# Editing a nanobody against archaeal Gar1

The nanobody covered a patch of strands and adjoining loops on Gar1, an H/ACA RNA-protein complex component from a Hadesarchaea archaeon. That surface offered aromatic and aliphatic side chains alongside charged and polar groups. All structures, and every gain, loss or tie described here, were computed rather than measured.

Target sequence: MREAARKPGGRMKRVGRLLHRTTRGLVARLEAPQKLGEPLLVRGKGEVGRIFDLFGPVSRPYALIRPRKGLGEEELASLLGKELYVEGGR

Starting nanobody: QVQLQESGGGLVQAGGSLRLSCAASGRTSSLYAMGWFRQAPGKEREFVATVLPSIEFIVYADFVKGRFTLSRDNAKNMVYLQMNSLKPEDTAVYYCGALRRKGDFTVPSDYDYWGQGTQVTVSS

Co-folded model of the target and the binder:
């Protein structure tokens, strides 16, 4: 019961780019609308945070991202400028 | 109720600089966005730059990249627009605007409060 059979991973789709940090989280520019709570990933690092808020133009919104726990200050700084992905599949 | 007053406009040669100021008074706490728009003769008012105070995030229109810098002084309720490398096509009336509630901060019709504007004229 502790181990389930491995499932196929989802595809990753590029959805935007991290811009910079703010007092309330990371800000990204997205290439298309996304949903609140969506996990965002960086290649080679996995999930880096989740969309907390969406703002600006509807078709290419900005996202405020709440970083996941366990990311230190140097790790957060290294994420700036990186491309962001969502796990696709369905 | 918010009142906005722009200043700092004037006549400048191409390549020059100007610094615009916007003084805000009244119920300025919890504004969603505060920023700058411009309107040239015969054209619609267009987005230049804005700040979202609650997250201290600044957004610029694409045409501004690298030439204008928006800054804010919270203690004085001031927003500034430092305009460098000015071009004749920057000639316009510059308006300070404020948006009370979440909306599209790039769209002039979403803004609740406006100043009277300050003229910027860039000669060749």
């Amino acid at each position: 019961m502790r181990e389930a059979a491995r499932k196929p991973g989802g595809r990753m789709k590029r959805v935007g780019r991290l811009l910079h940090r703010t007092t309330r989280g990371l800000v990204a520019r997205l290439e298309a609308p996304q949903k609140l709570g969506e996990p965002l990933l960086v290649r080679g690092k996995g999930e880096v945070g989740r969309i907390f808020d969406l703002f600006g133009p509807v078709s290419r919104p900005y996202a405020l991202i709440r970083p996941r726990k366990g990311l230190g200050e140097e790790e957060l700084a290294s994420l700036l400028g990186k491309e962001l992905y969502v796990e696709g599949g369905r | 109720q918010v009142q906005l007053q722009e200043s700092g406009g004037g006549l400048v040669q191409a390549g020059g600089s100007l610094r615009l100021s916007c003084a805000a008074s009244g119920r300025t706490s919890s504004l969603y966005a505060m920023g700058w728009f411009r309107q040239a003769p015969g054209k619609e008012r267009e987005f230049v730059a804005t700040v979202l105070p609650s997250i201290e995030f600044i957004v610029y229109a694409d045409f501004v990249k690298g030439r204008f810098t928006l800054s804010r002084d919270n203690a004085k309720n001031m927003v500034y627009l430092q305009m460098n490398s000015l071009k004749p096509e920057d000639t316009a009336v510059y308006y300070c605007g404020a948006l009370r509630r979440k909306g599209d901060f790039t769209v002039p019709s979403d803004y609740d409060y406006w100043g009277q504007g300050t003229q910027v004229t860039v000669s060749s």

Numbering runs sequentially along each chain, without an antibody scheme. Each step edited the nanobody and was compared with the best design so far.

## Step 1: p.Val59Phe

With p.Val59Phe, predicted affinity was lower. The binder's Val59, in CDR2, had rested against target Tyr62, but the variant could not be placed reliably. A phenyl ring may have been too bulky there.

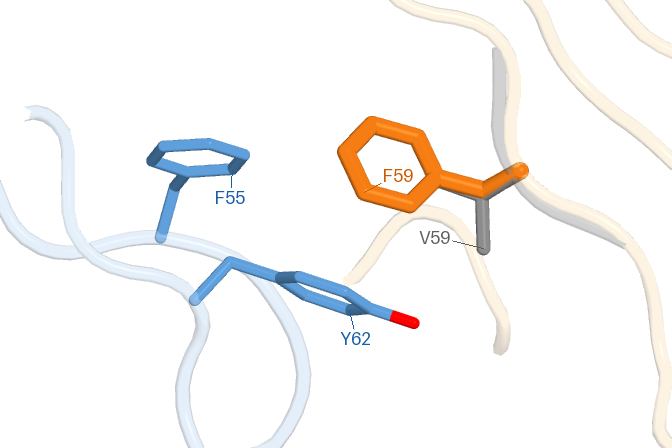
p.Val59Phe overlaid on the earlier pose near Phe55 and Tyr62, with the old side chain gray, the new one orange and target residues blue. Here and below, any dashes link polar atoms that lie close in one sampled model; the discussion ignores those that don't recur across predictions.

## Step 2: p.Glu56Gln

The CDR2 edit p.Glu56Gln left computed binding essentially unchanged. Both side chains only grazed target Thr23, suggesting that the charge mattered little in this design. Glutamate stayed.

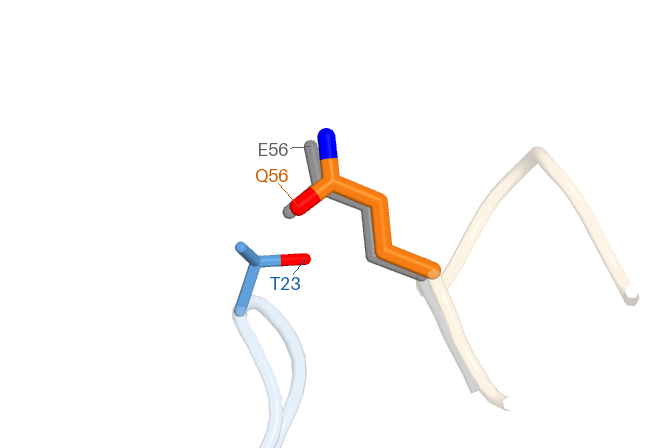
p.Glu56Gln beside target Thr23.

## Step 3: p.Ser54Ile, p.Asp104Trp, p.Phe105Met

Together, p.Ser54Ile, p.Asp104Trp and p.Phe105Met came out behind in the prediction. In CDR3, Phe105 had lain against target Phe55, Gly56 and Tyr62, while Asp104 brushed target Gly56 and Pro57. CDR2's Ser54 had skimmed target Arg24. No dependable pose emerged, and no single edit could be blamed.

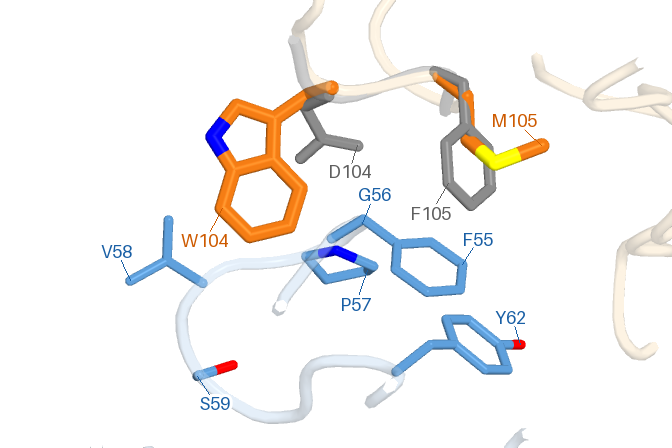
p.Asp104Trp and p.Phe105Met overlaid on the earlier pose, near target Phe55 through Ser59 and Tyr62.

## Step 4: p.Phe105Asn

The edit p.Phe105Asn was predicted to weaken binding. The binder's ring had covered target Phe55, Gly56 and Tyr62; without it, the pose became uncertain. A small polar amide was probably a poor match for that aromatic surface.

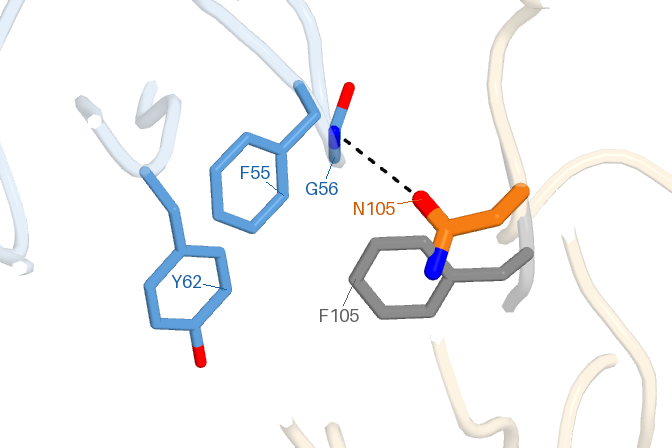
p.Phe105Asn with target Phe55, Gly56 and Tyr62.

## Step 5: p.Ile55Leu

Computed binding went up with p.Ile55Leu. This CDR2 residue kept its contacts with target Arg24 and Phe55 and also reached target Leu64. Leucine branches farther from the backbone than isoleucine, which may have suited this hydrophobic spot. The edit was carried forward.

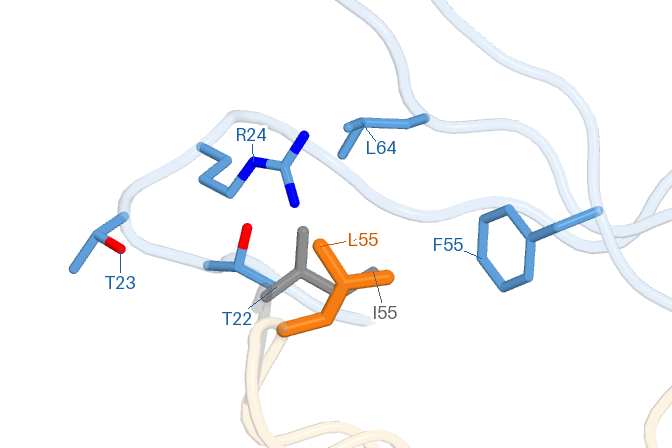
p.Ile55Leu among target Thr22, Thr23, Arg24, Phe55 and Leu64.

## Step 6: p.Ser54Leu, p.Asp104Tyr, p.Phe105Leu

Predicted affinity was far lower with p.Ser54Leu, p.Asp104Tyr and p.Phe105Leu. The variant had no trustworthy pose. As in step 3, two small polar residues at the binder's contact edge grew bulky while the ring facing target Phe55 and Tyr62 disappeared, so the causes could not be separated.

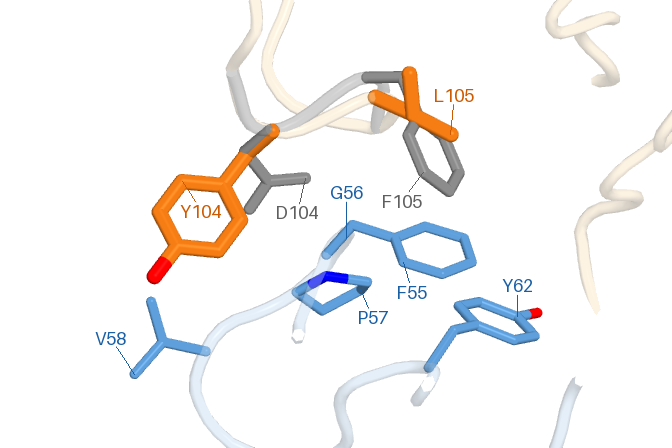
p.Phe105Leu and p.Asp104Tyr overlaid on the earlier pose, near target Phe55 through Val58 and Tyr62.

## Step 7: p.Phe105Tyr

On its own, p.Phe105Tyr was computed to be strongly unfavorable. It added just a hydroxyl to the ring facing target Phe55, Gly56 and Tyr62, yet the binder's placement became unreliable. The contacts did not explain so large an effect.

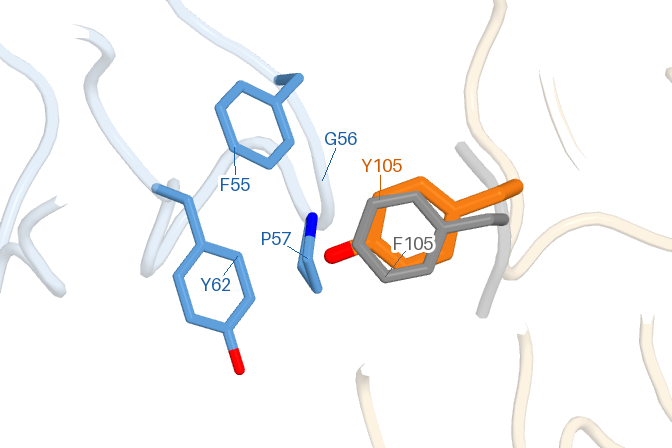
p.Phe105Tyr beside target Phe55, Gly56, Pro57 and Tyr62.

## Step 8: p.Tyr32Ser, p.Val59Ile, p.Thr106Ser

Computed binding went down with p.Tyr32Ser, p.Val59Ile and p.Thr106Ser. CDR1's Tyr32 had lightly touched target Phe55, the binder's Val59 had met target Tyr62, and CDR3's Thr106 had leaned on target Pro57. The serines may have given up useful surface, but an uncertain pose and three simultaneous edits left that unresolved.

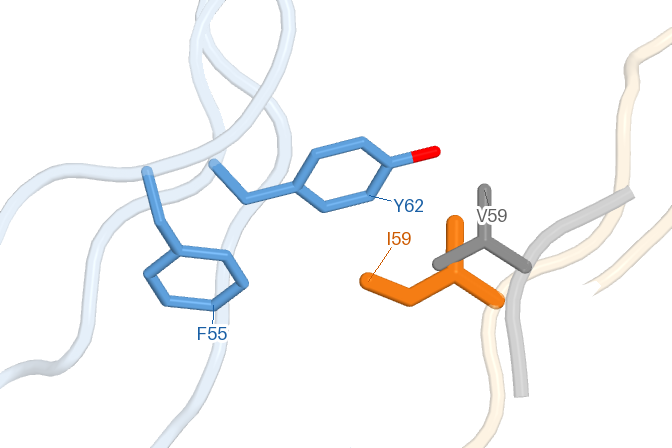
p.Val59Ile near target Phe55 and Tyr62.

## Step 9: p.Lys102Leu

The p.Lys102Leu variant came out behind in the prediction. CDR3's Lys102 had formed a salt bridge with target Asp53 and a hydrogen bond to the backbone of target Leu54. A leucine side chain can do neither, which plausibly explained why no convincing pose was found.

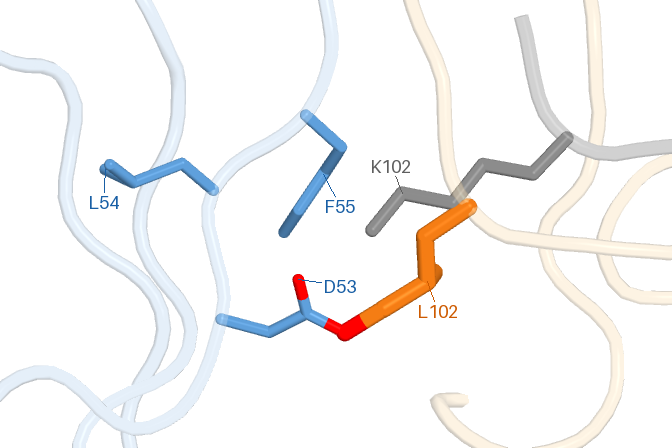
p.Lys102Leu with target Asp53, Leu54 and Phe55.

## Step 10: p.Leu52Thr, p.Ser54Asn, p.Gly103Val

Combining p.Leu52Thr, p.Ser54Asn and p.Gly103Val was predicted to weaken binding greatly. CDR2's Leu52 had pressed against target Phe55, the binder's Ser54 had grazed target Arg24, and CDR3's Gly103 had no consistent partner. Losing leucine's hydrophobic reach was one possible cause, though the pose was unresolved and no edit was isolated.

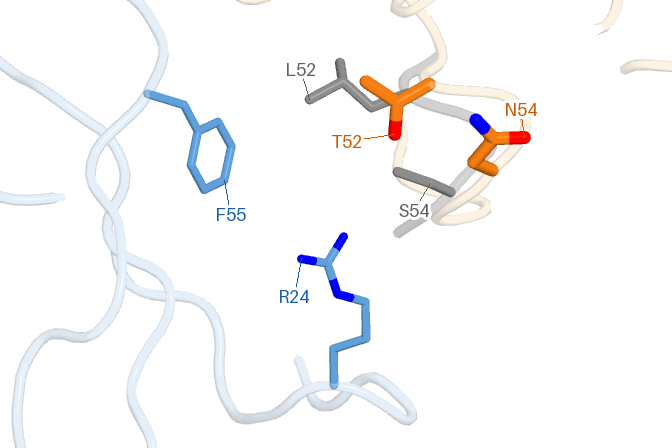
p.Leu52Thr and p.Ser54Asn overlaid on the earlier pose, near target Arg24 and Phe55.

## Step 11: p.Tyr32Phe

Predicted affinity was higher with p.Tyr32Phe, which was kept. Without its hydroxyl, the binder's ring went from brushing target Phe55 to sitting firmly against it.

Elsewhere, binder Ser54 gained a hydrogen bond to target Arg24, and binder Gly103 a backbone-to-backbone one with target Gly56. Binder Lys102 traded its bond to target Leu54 for contact with target Phe55, which binder Phe57 no longer touched. The benefit may have come from this wider resettling.

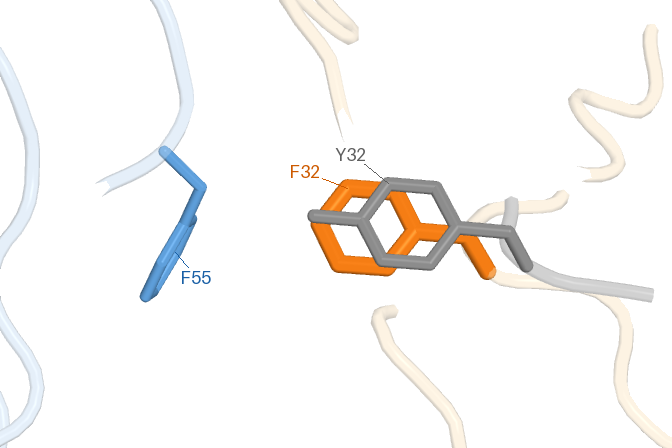
p.Tyr32Phe beside target Phe55.

## Step 12: p.Phe32Lys, p.Gly103Tyr, p.Phe105Tyr

The trio p.Phe32Lys, p.Gly103Tyr and p.Phe105Tyr came out ahead in the prediction, and all three were carried forward. Binder Lys32 stayed against target Phe55 and took over the salt bridge to target Asp53 from binder Lys102. Binder Tyr103 kept the backbone bond to target Gly56 while covering target Leu54, Phe55 and Val58. Binder Tyr105 preserved the old ring's contacts.

In CDR2, Leu55 replaced Glu56 as the backbone partner of target His20 and reached target Tyr62 and Val27, the latter lost by binder Phe57. No edit could take sole credit, but the contrast with step 7 suggested that tolerance of Tyr105 depended on its neighbors.

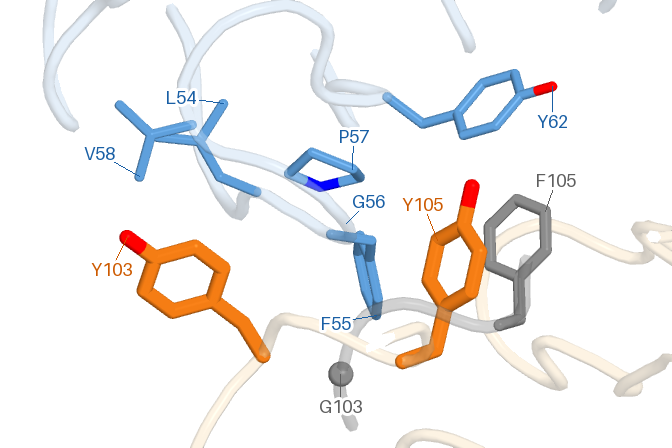
p.Phe105Tyr and p.Gly103Tyr with target Leu54 through Val58 and Tyr62.

## Step 13: p.Glu56Gly, p.Phe57Glu, p.Tyr105Gln

With p.Glu56Gly, p.Phe57Glu and p.Tyr105Gln, computed binding went down sharply. By now, binder Glu56 had been touching target Thr22 and hydrogen bonding to target Thr23, including its backbone. Binder Phe57 and Tyr105 had both contacted target Tyr62. Removing that side chain and both rings left no credible pose, perhaps through the combined losses.

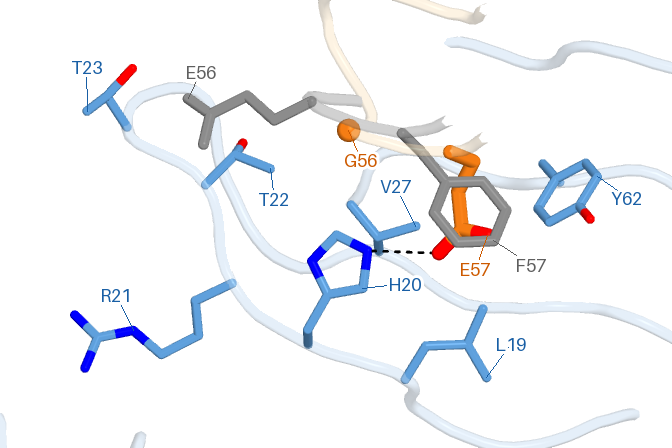
p.Phe57Glu and p.Glu56Gly near target Leu19 through Thr23, Val27 and Tyr62.

## Step 14: p.Phe57Ile

The CDR2 edit p.Phe57Ile was computed to be favorable and was retained. Isoleucine kept the contact with target Tyr62 but dropped the one with target His20. A smaller hydrophobic group may have fitted more comfortably, although the contacts alone did not explain the gain.

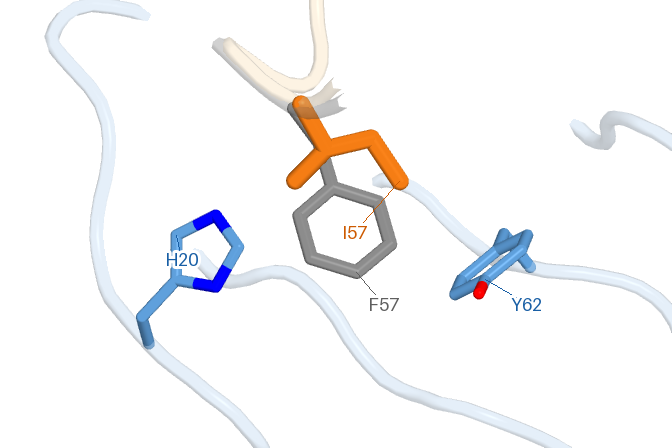
p.Phe57Ile with target His20 and Tyr62.

## Step 15: p.Tyr103Trp

Predicted affinity held about level with p.Tyr103Trp. Both rings lay against target Leu54 and Phe55, with the backbone bond to target Gly56 intact. Tryptophan also reached target Val58, which tyrosine no longer did, but this brought no clear advantage. Tyrosine stayed.

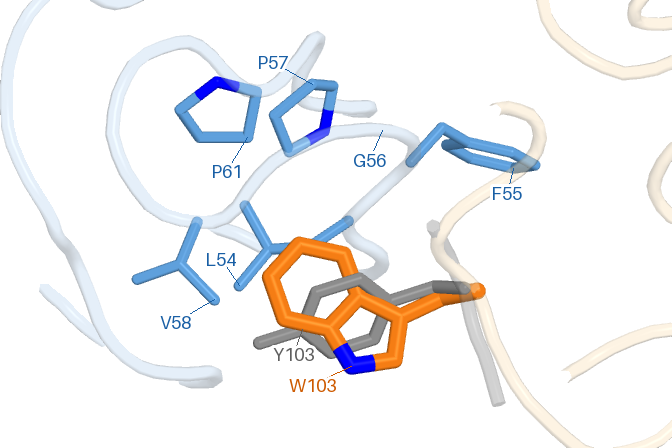
p.Tyr103Trp near target Leu54 through Val58 and Pro61.

## Step 16: p.Asp104Met

The p.Asp104Met variant came out far behind in the prediction. Methionine touched target Gly56 and Pro57 just as aspartate had, but losses appeared elsewhere. Binder Lys32 lost a hydrogen bond to the target's Leu54 backbone, binder Leu52 left target Phe55, and binder Ser54 lost its bond to target Arg24. Aspartate may have helped hold CDR3 in a shape that seated the other loops.

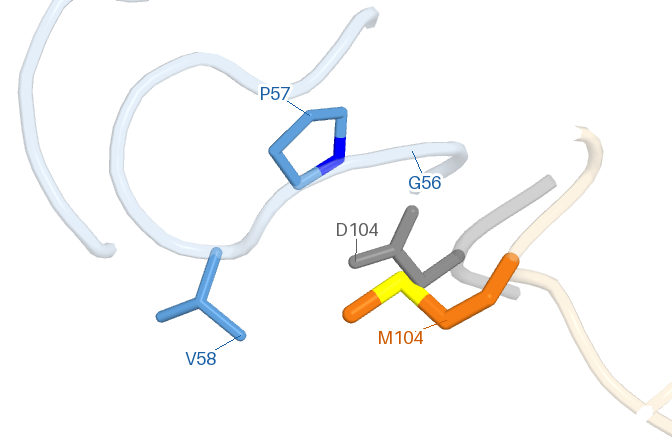
p.Asp104Met beside target Gly56, Pro57 and Val58.

## Step 17: p.Leu55Ile, p.Val59Thr, p.Asp104Met

As a set, p.Leu55Ile, p.Val59Thr and p.Asp104Met were computed to be highly unfavorable. Binder Ile55 kept leucine's contacts, but the more polar Thr59 only skimmed target Tyr62. Binder Met104 shifted from target Gly56 toward Val58, and binder Thr106 lost target Pro57.

New contacts from binder Leu52, Ile57 and Tyr105, to target Tyr62, His20 and Gly56 respectively, did not compensate. Given step 16, methionine was a likely contributor.

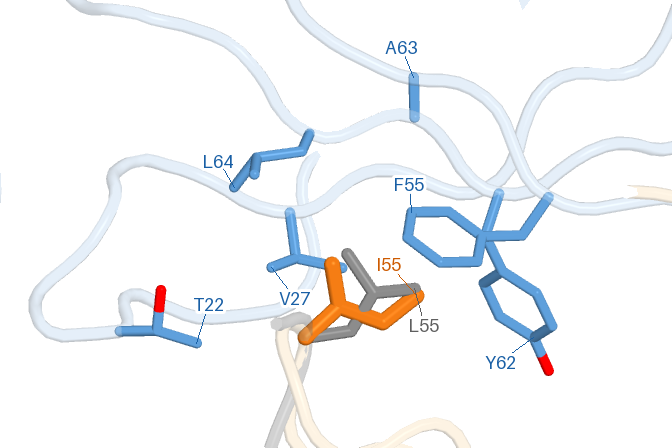
p.Leu55Ile among target Thr22, Val27, Phe55, Tyr62, Ala63 and Leu64.

## The resulting design

The best design overall came from step 14. It carried p.Tyr32Lys, p.Ile55Leu, p.Phe57Ile, p.Gly103Tyr and p.Phe105Tyr, had a confidently modelled interface, and came out far ahead of the start in the prediction.

Final nanobody: QVQLQESGGGLVQAGGSLRLSCAASGRTSSLKAMGWFRQAPGKEREFVATVLPSLEIIVYADFVKGRFTLSRDNAKNMVYLQMNSLKPEDTAVYYCGALRRKYDYTVPSDYDYWGQGTQVTVSS

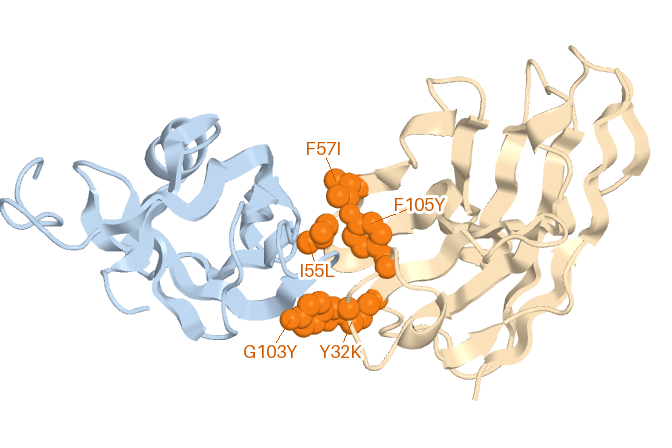
The final complex, with the target pale blue, the binder pale orange and side chains that differ from the start as orange spheres.

## What this target wants from a binder

The predictions favored hydrophobic cover over target Phe55 and Tyr62. In the binder, that meant leucines at 52 and 55, compact branched side chains at 57 and 59, and aromatic rings at 103 and 105, with the choice at 105 depending on context.

Around that core, the models favored a lysine paired with target Asp53, supplied first from binder position 102 and later from 32. Binder Ser54 and Glu56 provided hydrogen bonds to target Arg24 and Thr23, while the backbones of binder residues 55 and 103 bonded to target His20 and Gly56. Binder Asp104 and Thr106 sat against target Pro57.

The predictions argued against phenylalanine at binder position 59, methionine at 104, losing the ring at 105, and removing the lysine that paired with target Asp53 without supplying another.